Researcher: One glutamate on a helix of the target meets three binder side chains at once, with a loop and a stretch of strand close by. The protein is TrmO, the tRNA (N6-threonylcarbamoyladenosine(37)-N6)-methyltransferase from Dehalococcoides, possibly just one domain of it, and the design is a 79-residue minibinder.

Target sequence: MNIQMKSIGTVVNDIAAKPDHNFKWADVVSEIHINPELAEGLERIEEFSHLNIIWSFHQSQSEGLALLVYPRGQKEFGKIGVFASRSPFRPNPIAKTLVRLLEHKGNVLKVKGLDAINGTPVLDIKPFIIDYDSDKEAITAPWLSKI

Starting design: MSLKEKQKELRKALLKVEKEVIKEFKEEGVEVTPEIRKEMEKNINAIVRELNEDASAEFLVKRVRSRLESLMRVAKANQ

Predicted starting complex, target first:
């Protein structure tokens, strides 16, 4: 079954191309320009300090399907399943990033921490809801602790 | 201006917003209980602590106004 989605907006920032692996995305400030016909959907979004941005690795679709990947491209960790990773080279090139909401004016949001380059299509926005989006009992894979 | 001075000015602006929101909802017949007042103060204190160089004070005032109005709508619905 094929599913079609439409972009709800576009990322605008100063990052024109994918940077190297040492780049610190946490400090990047970006605008998200929501399609003007959808701007009413942003009503009261400022009541949340953080948002989950759902966006597309739209330039990665020609890379082919890989079900096994090296974490962070590093062979030392061994291969893992693509769904146990956040690799952009995955069956559906969908990303989710938690960001801080810095500004809301009309159809434009200003956010901090979005790891998408300029021109990236945004698919959806959901507020971050602490009890819904996190679990204090969660543990993660050991390879994440080597930053 | 130091961060501490900016926080002090932000708090003054937010307390004005609080008074305005309370007045507006009292005119609509909403009872403003001590519990509601305490929750409003928690929101103000949290936003003052959130102040940083990335988010403007103007935006934080907008955020607090929307959150306090939301609290008052909930209070109205429960009365």
């Amino acid at each position: 079954m094929n599913i079609q989605m439409k972009s709800i907006g576009t990322v605008v920032n100063d990052i024109a191309a994918k940077p190297d692996h040492n780049f610190k995305w946490a400090d990047v400030v970006s605008e998200i320009h929501i399609n003007p016909e959808l701007a009413e959907g942003l009503e009261r979004i400022e009541e949340f300090s953080h948002l989950n941005i759902i966006w597309s690795f739209h330039q990665s679709q020609s890379e082919g399907l890989a079900l096994l990947v090296y974490p962070r491209g590093q062979k030392e960790f061994g291969k893992i399943g693509v769904f146990a990773s956040r690799s952009p080279f995955r069956p559906n090139p969908i990303a989710k990033t938690l960001v801080r909401l810095l500004e809301h004016k009309g159809n434009v949001l200003k956010v901090k921490g979005l790891d998408a380059i300029n021109g990236t299509p945004v698919l959806d926005i959901k507020p971050f809801i602490i009890d819904y989006d996190s679990d204090k009992e969660a543990i993660t894979a050991p390879w994440l602790s080597k930053i | 201006m130091s961060l501490k001075e900016k926080q002090k000015e932000l708090r003054k602006a937010l307390l004005k917003v609080e008074k305005e929101v309370i007045k507006e909802f009292k005119e609509e017949g909403v009872e403003v209980t001590p519990e509601i007042r305490k929750e409003m103060e928690k929101n103000i204190n949290a936003i003052v602590r959130e102040l940083n160089e990335d988010a403007s004070a103007e935006f934080l005032v907008k955020r607090v106004r929307s959150r306090l109005e939301s609290l008052m709508r909930v209070a109205k619905a429960n009365q």

Modeller: That glutamate is Glu47. The target's site takes in residues 44 to 49 and 100 to 112, while the binder's contacts lie between its residues 50 and 73. Every structure and outcome here is a prediction, not an experimental finding.

Researcher: The binder's Phe59, on helix 3, rests against the target's Glu46, Leu101, Leu102, Glu103 and His104. Does F59L enhance affinity over the starting design?

Modeller: No, predicted affinity is greatly diminished, and no reliable bound arrangement emerges. Leucine is hydrophobic too, but probably cannot cover the same surface as a flat ring.

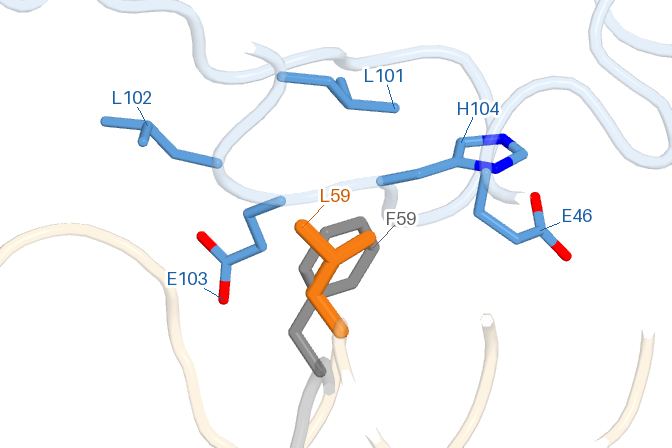
F59L by target Glu46 and Leu101 to His104, with the old side chain gray, the new one orange and target residues blue. Dashes in these pictures mark polar contacts in a single prediction; the text goes by what most predictions agree on, which may be fewer bonds.

Researcher: What's the binding outcome of F59Y, at that same patch?

Modeller: A large predicted reduction, again with no dependable placement. Tyrosine only adds a hydroxyl, so the extra length or polarity may fit poorly.

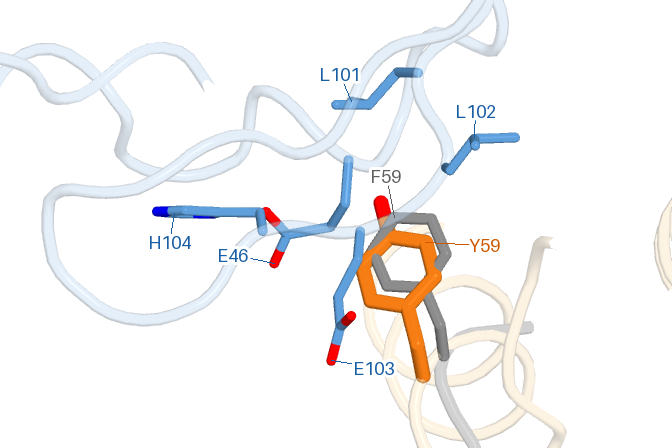
F59Y with target Glu46 and Leu101 to His104.

Researcher: Ala55, in the binder's loop before helix 3, touches the target's Leu102. Is the A55V variant a stronger binder or a weaker one?

Modeller: A stronger one, by prediction, so it becomes the working design. Valine still meets Leu102, and its two extra methyl groups plausibly bury more of that leucine. The binder's Lys62 also settles against the target's Glu46.

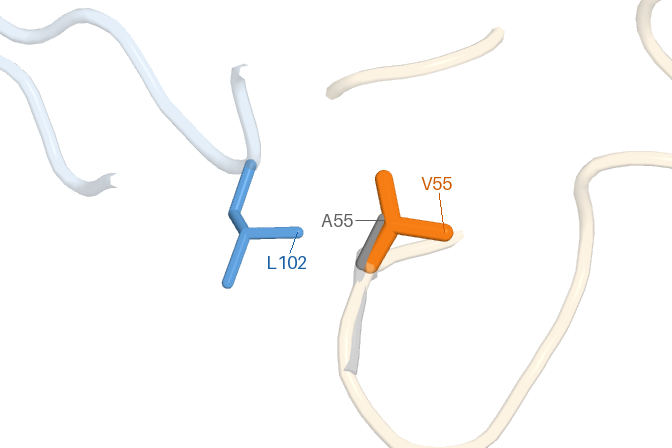
A55V beside target Leu102.

Researcher: Arg67, on the binder's helix 3, lies against the target's Glu47 and hydrogen-bonds to its backbone. Does R67I leave binding unchanged?

Modeller: No, predicted binding goes down. Isoleucine keeps the packing but has no side-chain donor for the hydrogen bond, and no positive charge for this acidic area. Either could matter.

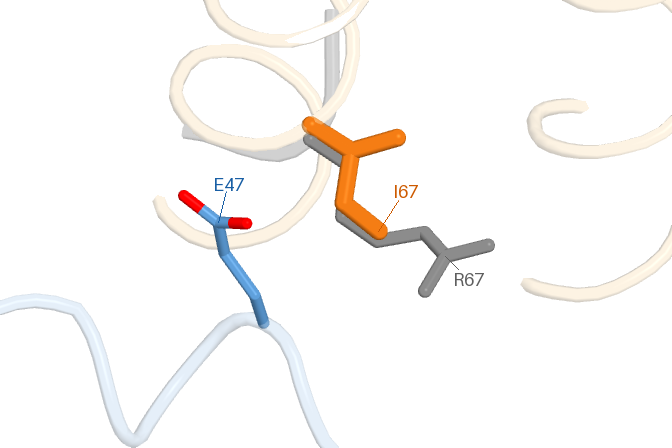
R67I beside target Glu47.

Researcher: Further along that helix, Arg73 sits near a like charge, the target's Arg44. Would swapping in R73K be an upgrade?

Modeller: No, the prediction is more of a wash. Lysine leaves a positive charge near Arg44, so any repulsion presumably remains. The working design keeps arginine.

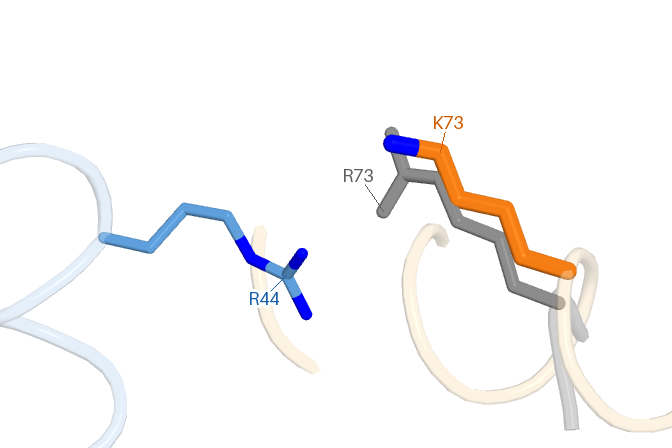
R73K near target Arg44.

Researcher: The binder's Glu50, on helix 2, pairs with the target's Arg100 in the starting design, but now only grazes it and Ser49. Does E50M enhance affinity?

Modeller: No, predicted affinity is comparable, and Glu50 stays. Methionine leans on Ser49, apparently trading one marginal contact for another.

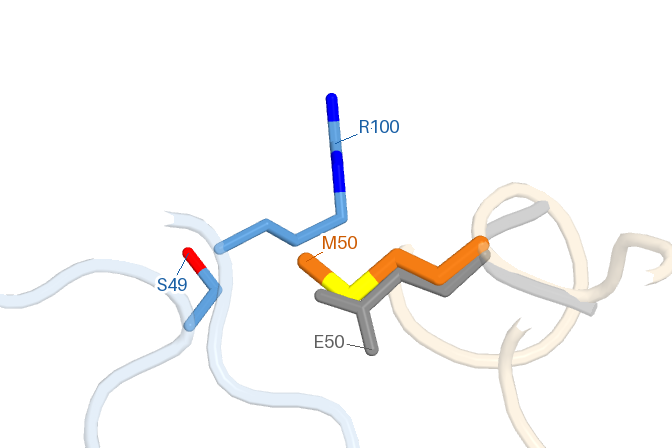
E50M with target Ser49 and Arg100.

Researcher: Back to Phe59, which spans the target's Glu46 and Leu101 through His104. What's the outcome of F59M?

Modeller: A large reduction in predicted binding. Methionine reaches all of those except His104. A slim, flexible chain seems a poor substitute for the ring's broad face, even though the binder's Glu50 regains its salt bridge to the target's Arg100.

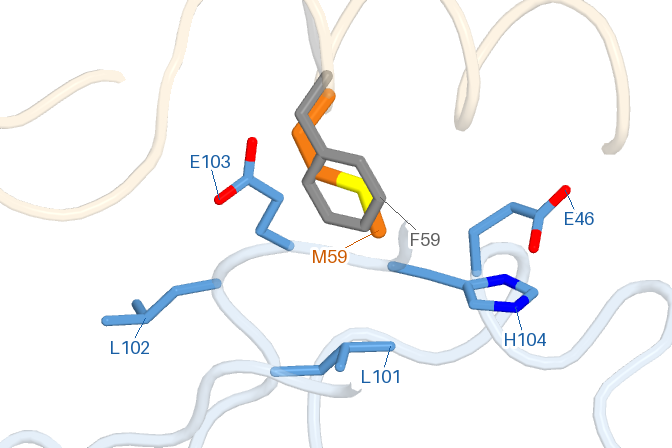
F59M with target Glu46 and Leu101 to His104.

Researcher: Lys62, on the binder's helix 3, lies along the target's Glu46 and hydrogen-bonds to the backbone of His104. Is K62G stronger or weaker than the working design?

Modeller: Weaker, in the model. Glycine makes no lasting contact, so this link between the target's helix and strand disappears. Glycine also tends to loosen helices, which may add to the cost.

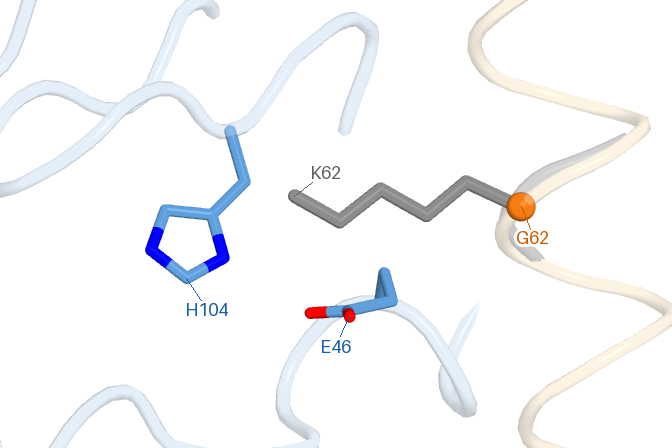
K62G with target Glu46 and His104.

Researcher: Take Arg67 again, with its packing and backbone hydrogen bond at the target's Glu47. Does R67H leave binding unchanged?

Modeller: No, computed binding goes down, although histidine keeps both contacts. The binder's Arg63 loses its hydrogen bond to the backbone of the target's Leu101. Perhaps the shorter, largely neutral side chain shifts how the helix sits. Bonding to Glu47 is evidently not sufficient.

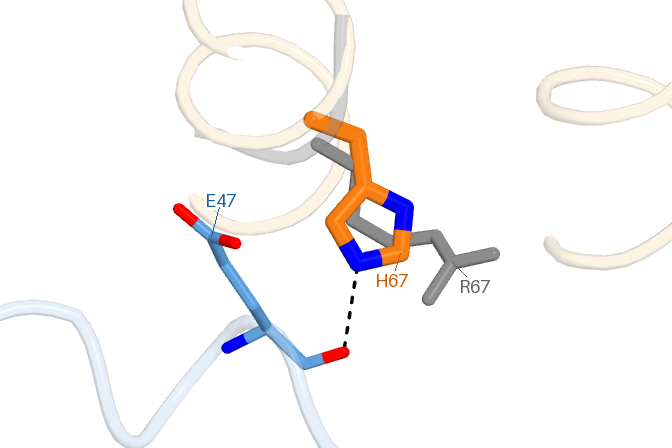
R67H beside target Glu47.

Researcher: Arg63, also on helix 3, hydrogen-bonds to the target's backbone at Glu46, Phe48 and Leu101, and touches Ser49. Would R63N be an upgrade?

Modeller: No, a severe predicted downgrade, with no trustworthy model of the complex. Arginine's guanidinium group can donate to several backbone carbonyls at once. Asparagine is probably too short, with too few donors, to do the same.

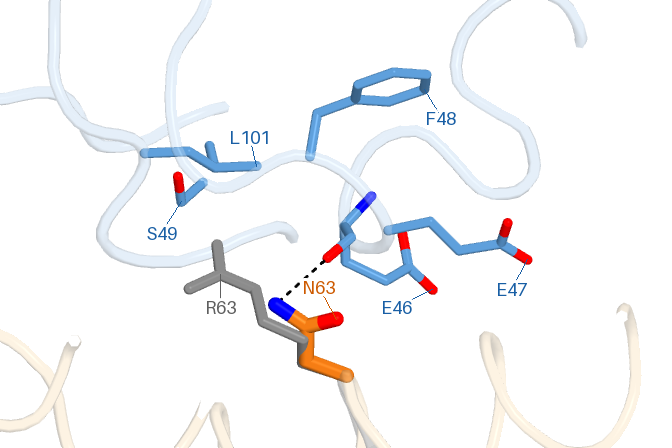
R63N with target Glu46 to Ser49 and Leu101.

Researcher: Ser66, a turn along the binder's helix, touches and hydrogen-bonds to the target's Glu47. Does S66V enhance affinity?

Modeller: No, it is predicted to be comparable, so serine stays. Valine gives up the hydrogen bond but nestles against the target's Arg44 and Glu47, while the binder's Lys62 forms a salt bridge with Glu46. The gains and losses may cancel.

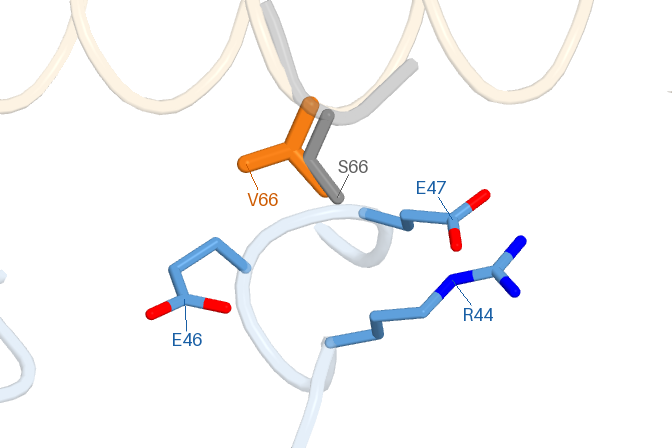
S66V with target Arg44, Glu46 and Glu47.

Researcher: What's the outcome of R67K, where arginine holds the target's Glu47 by its backbone and by packing?

Modeller: A predicted reduction. Lysine keeps the charge and the packing but misses the hydrogen bond. Taken with isoleucine and histidine, that suggests arginine's combination of reach, charge and donor geometry matters more than any one feature.

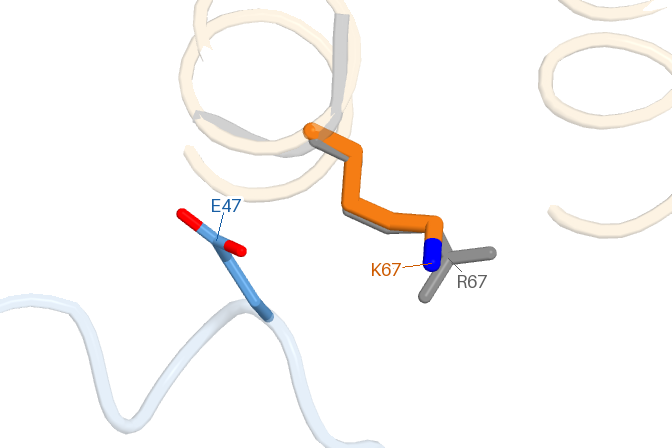
R67K beside target Glu47.

Researcher: Asn52, in the binder's loop after helix 2, has no persistent contact with the target. Is N52D stronger or weaker?

Modeller: Stronger, as predicted against the working design. Aspartate forms a salt bridge with the target's Arg100. It has nearly the shape of asparagine, so the new charge is the likely cause. The working design now carries A55V/N52D.

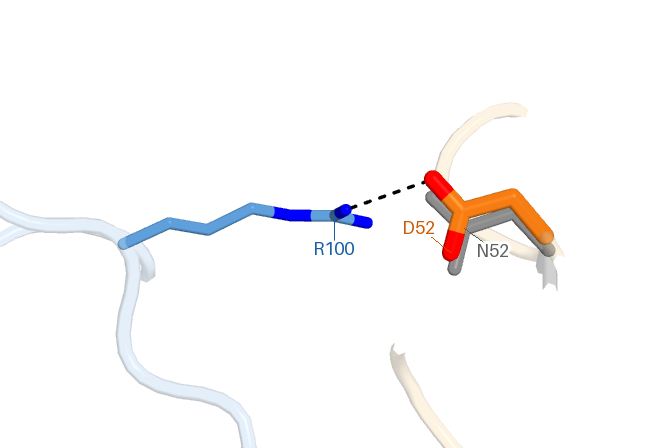
N52D beside target Arg100.

Researcher: In that design, Phe59 still covers the target's Glu46 and Leu101 through His104. Does F59I leave binding unchanged?

Modeller: No, predicted binding goes down sharply. Like methionine, isoleucine misses His104. The binder's Ser56 gains hydrogen bonds to the Leu102 backbone, but its Glu58 approaches the like-charged Glu103, Arg63 lets go of Leu101, and Ser66 loses its bond to Glu47. The smaller, branched side chain seems to unsettle the whole helix.

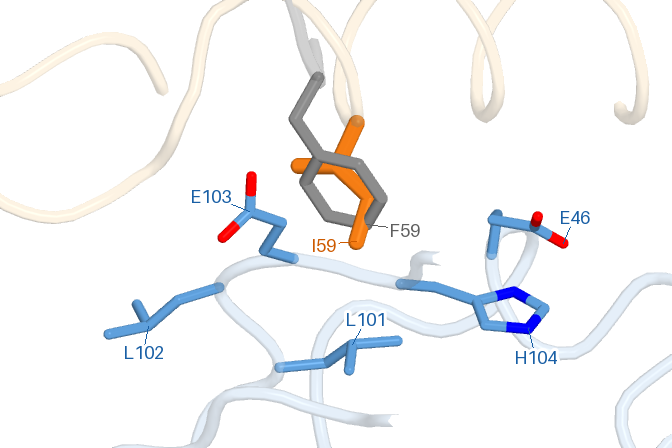
F59I with target Glu46 and Leu101 to His104.

Researcher: The binder's Glu50 now hydrogen-bonds through its backbone to the target's Arg100. Would E50V be an upgrade?

Modeller: No, a predicted downgrade. The backbone bond survives. The binder's Asp52 gains a salt bridge to the target's Lys112, while Asp54 stops packing against that lysine. These contacts don't clearly explain the loss. Methionine was tolerated in the earlier design, so valine's branching, which suits helices poorly, may be involved.

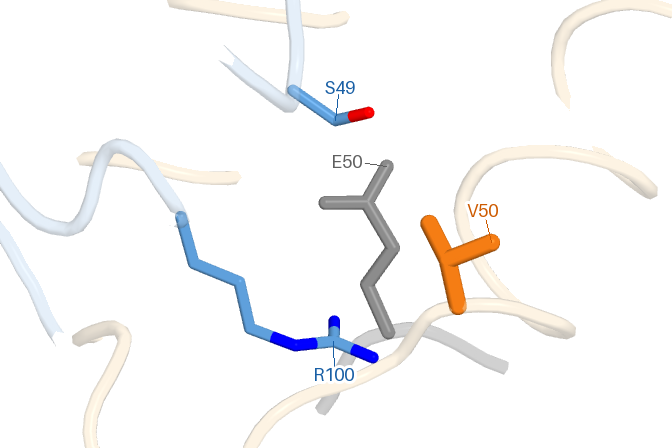
E50V with target Ser49 and Arg100.

Researcher: With A55V/N52D in place and Phe59 on its usual patch of the target, does F59Y enhance affinity?

Modeller: No, predicted affinity is diminished, though less drastically than for this mutation in the starting design. Tyrosine meets Glu46, Leu102, Glu103 and His104 but not Leu101. The binder's Lys62 comes off Glu46, and Ser66 shifts its packing from Glu47 to Glu46. The hydroxyl may keep the ring from seating fully.

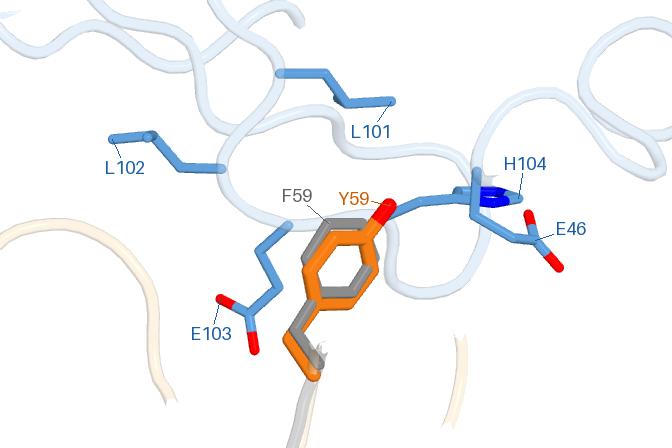
F59Y in the later design, with target Glu46 and Leu101 to His104.

Researcher: Arg63 still bonds to the target's backbone at Glu46, Phe48 and Leu101. What's the outcome of R63A?

Modeller: A steep reduction in modelled binding. Alanine only touches Glu46, and the binder's Lys62 loses its packing there. Losing arginine's backbone hydrogen bonds is the likely cause, and a renewed salt bridge from the binder's Glu50 to the target's Arg100 does not compensate.

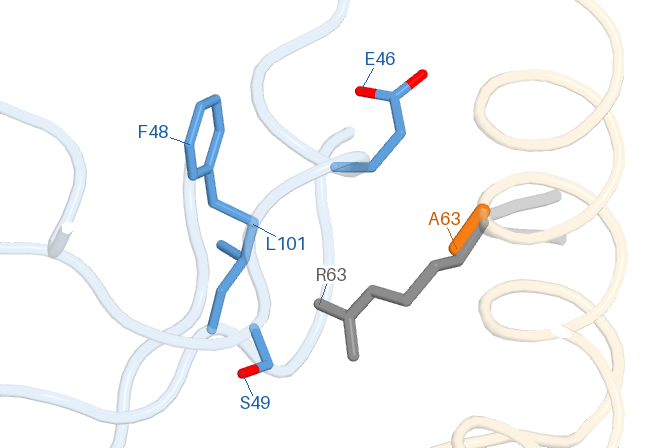
R63A with target Glu46, Phe48, Ser49 and Leu101.

Researcher: R63F puts an aromatic ring against those same backbone groups. Stronger or weaker?

Modeller: Predicted to be much weaker, and the binder finds no convincing position. Phenylalanine offers bulk but no side-chain donors, which would presumably leave the target's carbonyls without partners.

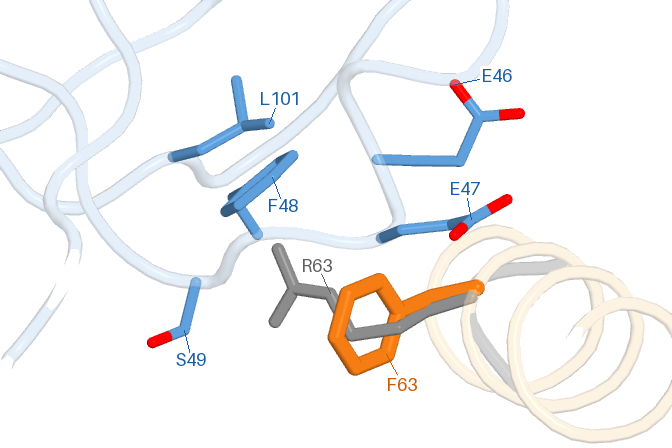
R63F laid onto the earlier design's pose, with target Glu46 to Ser49 and Leu101.

Researcher: Does R63Y, replacing that arginine and its backbone bonds with tyrosine, leave binding unchanged?

Modeller: No, predicted binding falls a long way, again without a credible complex. One hydroxyl on a rigid ring probably cannot reproduce a charged fan of donors.

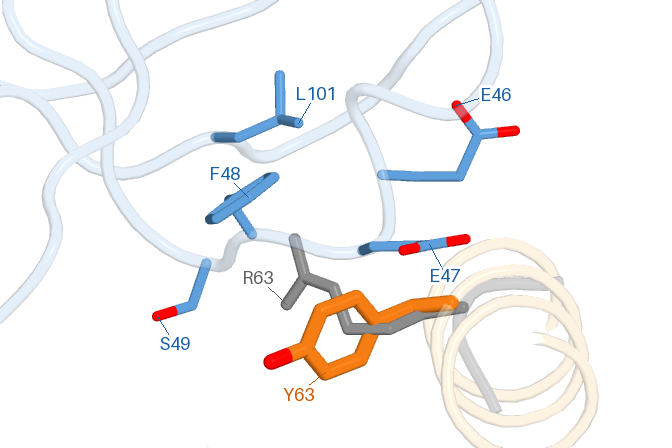
R63Y with target Glu46 to Ser49 and Leu101.

Researcher: Which design comes out best overall?

Modeller: The one carrying A55V/N52D. It is predicted to bind far better than the starting design, with a confidently modelled interface.

Final design: MSLKEKQKELRKALLKVEKEVIKEFKEEGVEVTPEIRKEMEKNINAIVRELDEDVSAEFLVKRVRSRLESLMRVAKANQ

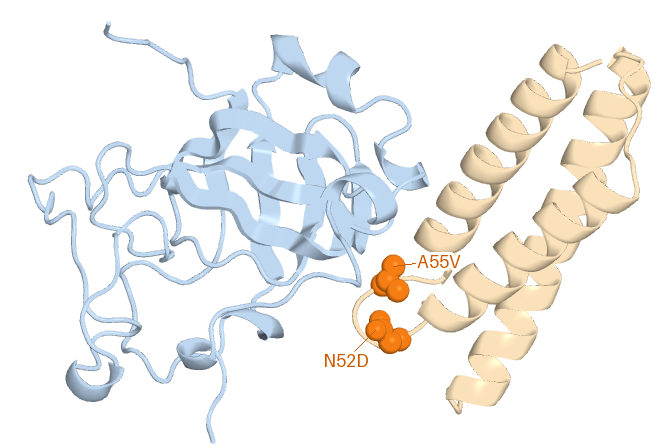
The final complex, with the target pale blue, the binder pale orange and the side chains that differ from the start as orange spheres.

Researcher: So what does this target want from a binder?

Modeller: The predictions favor two anchors on binder helix 3. One is phenylalanine at 59, lying across the target's Glu46 and Leu101 through His104. The other is arginine at 63, bonding to the backbone of Glu46, Phe48 and Leu101. Beside them, they favor Arg67 against the target's Glu47, and lysine over glycine at 62, reaching Glu46 and His104.

The predicted gains come from the binder's loop: a somewhat larger hydrophobic side chain, valine, at 55 against the target's Leu102, and a negative charge at 52 facing Arg100. Position 66 accepts serine or valine, and 73 arginine or lysine.

The predictions argue against aliphatic residues or tyrosine at 59, short or aromatic residues at 63, isoleucine, histidine or even lysine at 67, and valine at 50. They also suggest that a salt bridge gained at the edge does not make up for a lost anchor.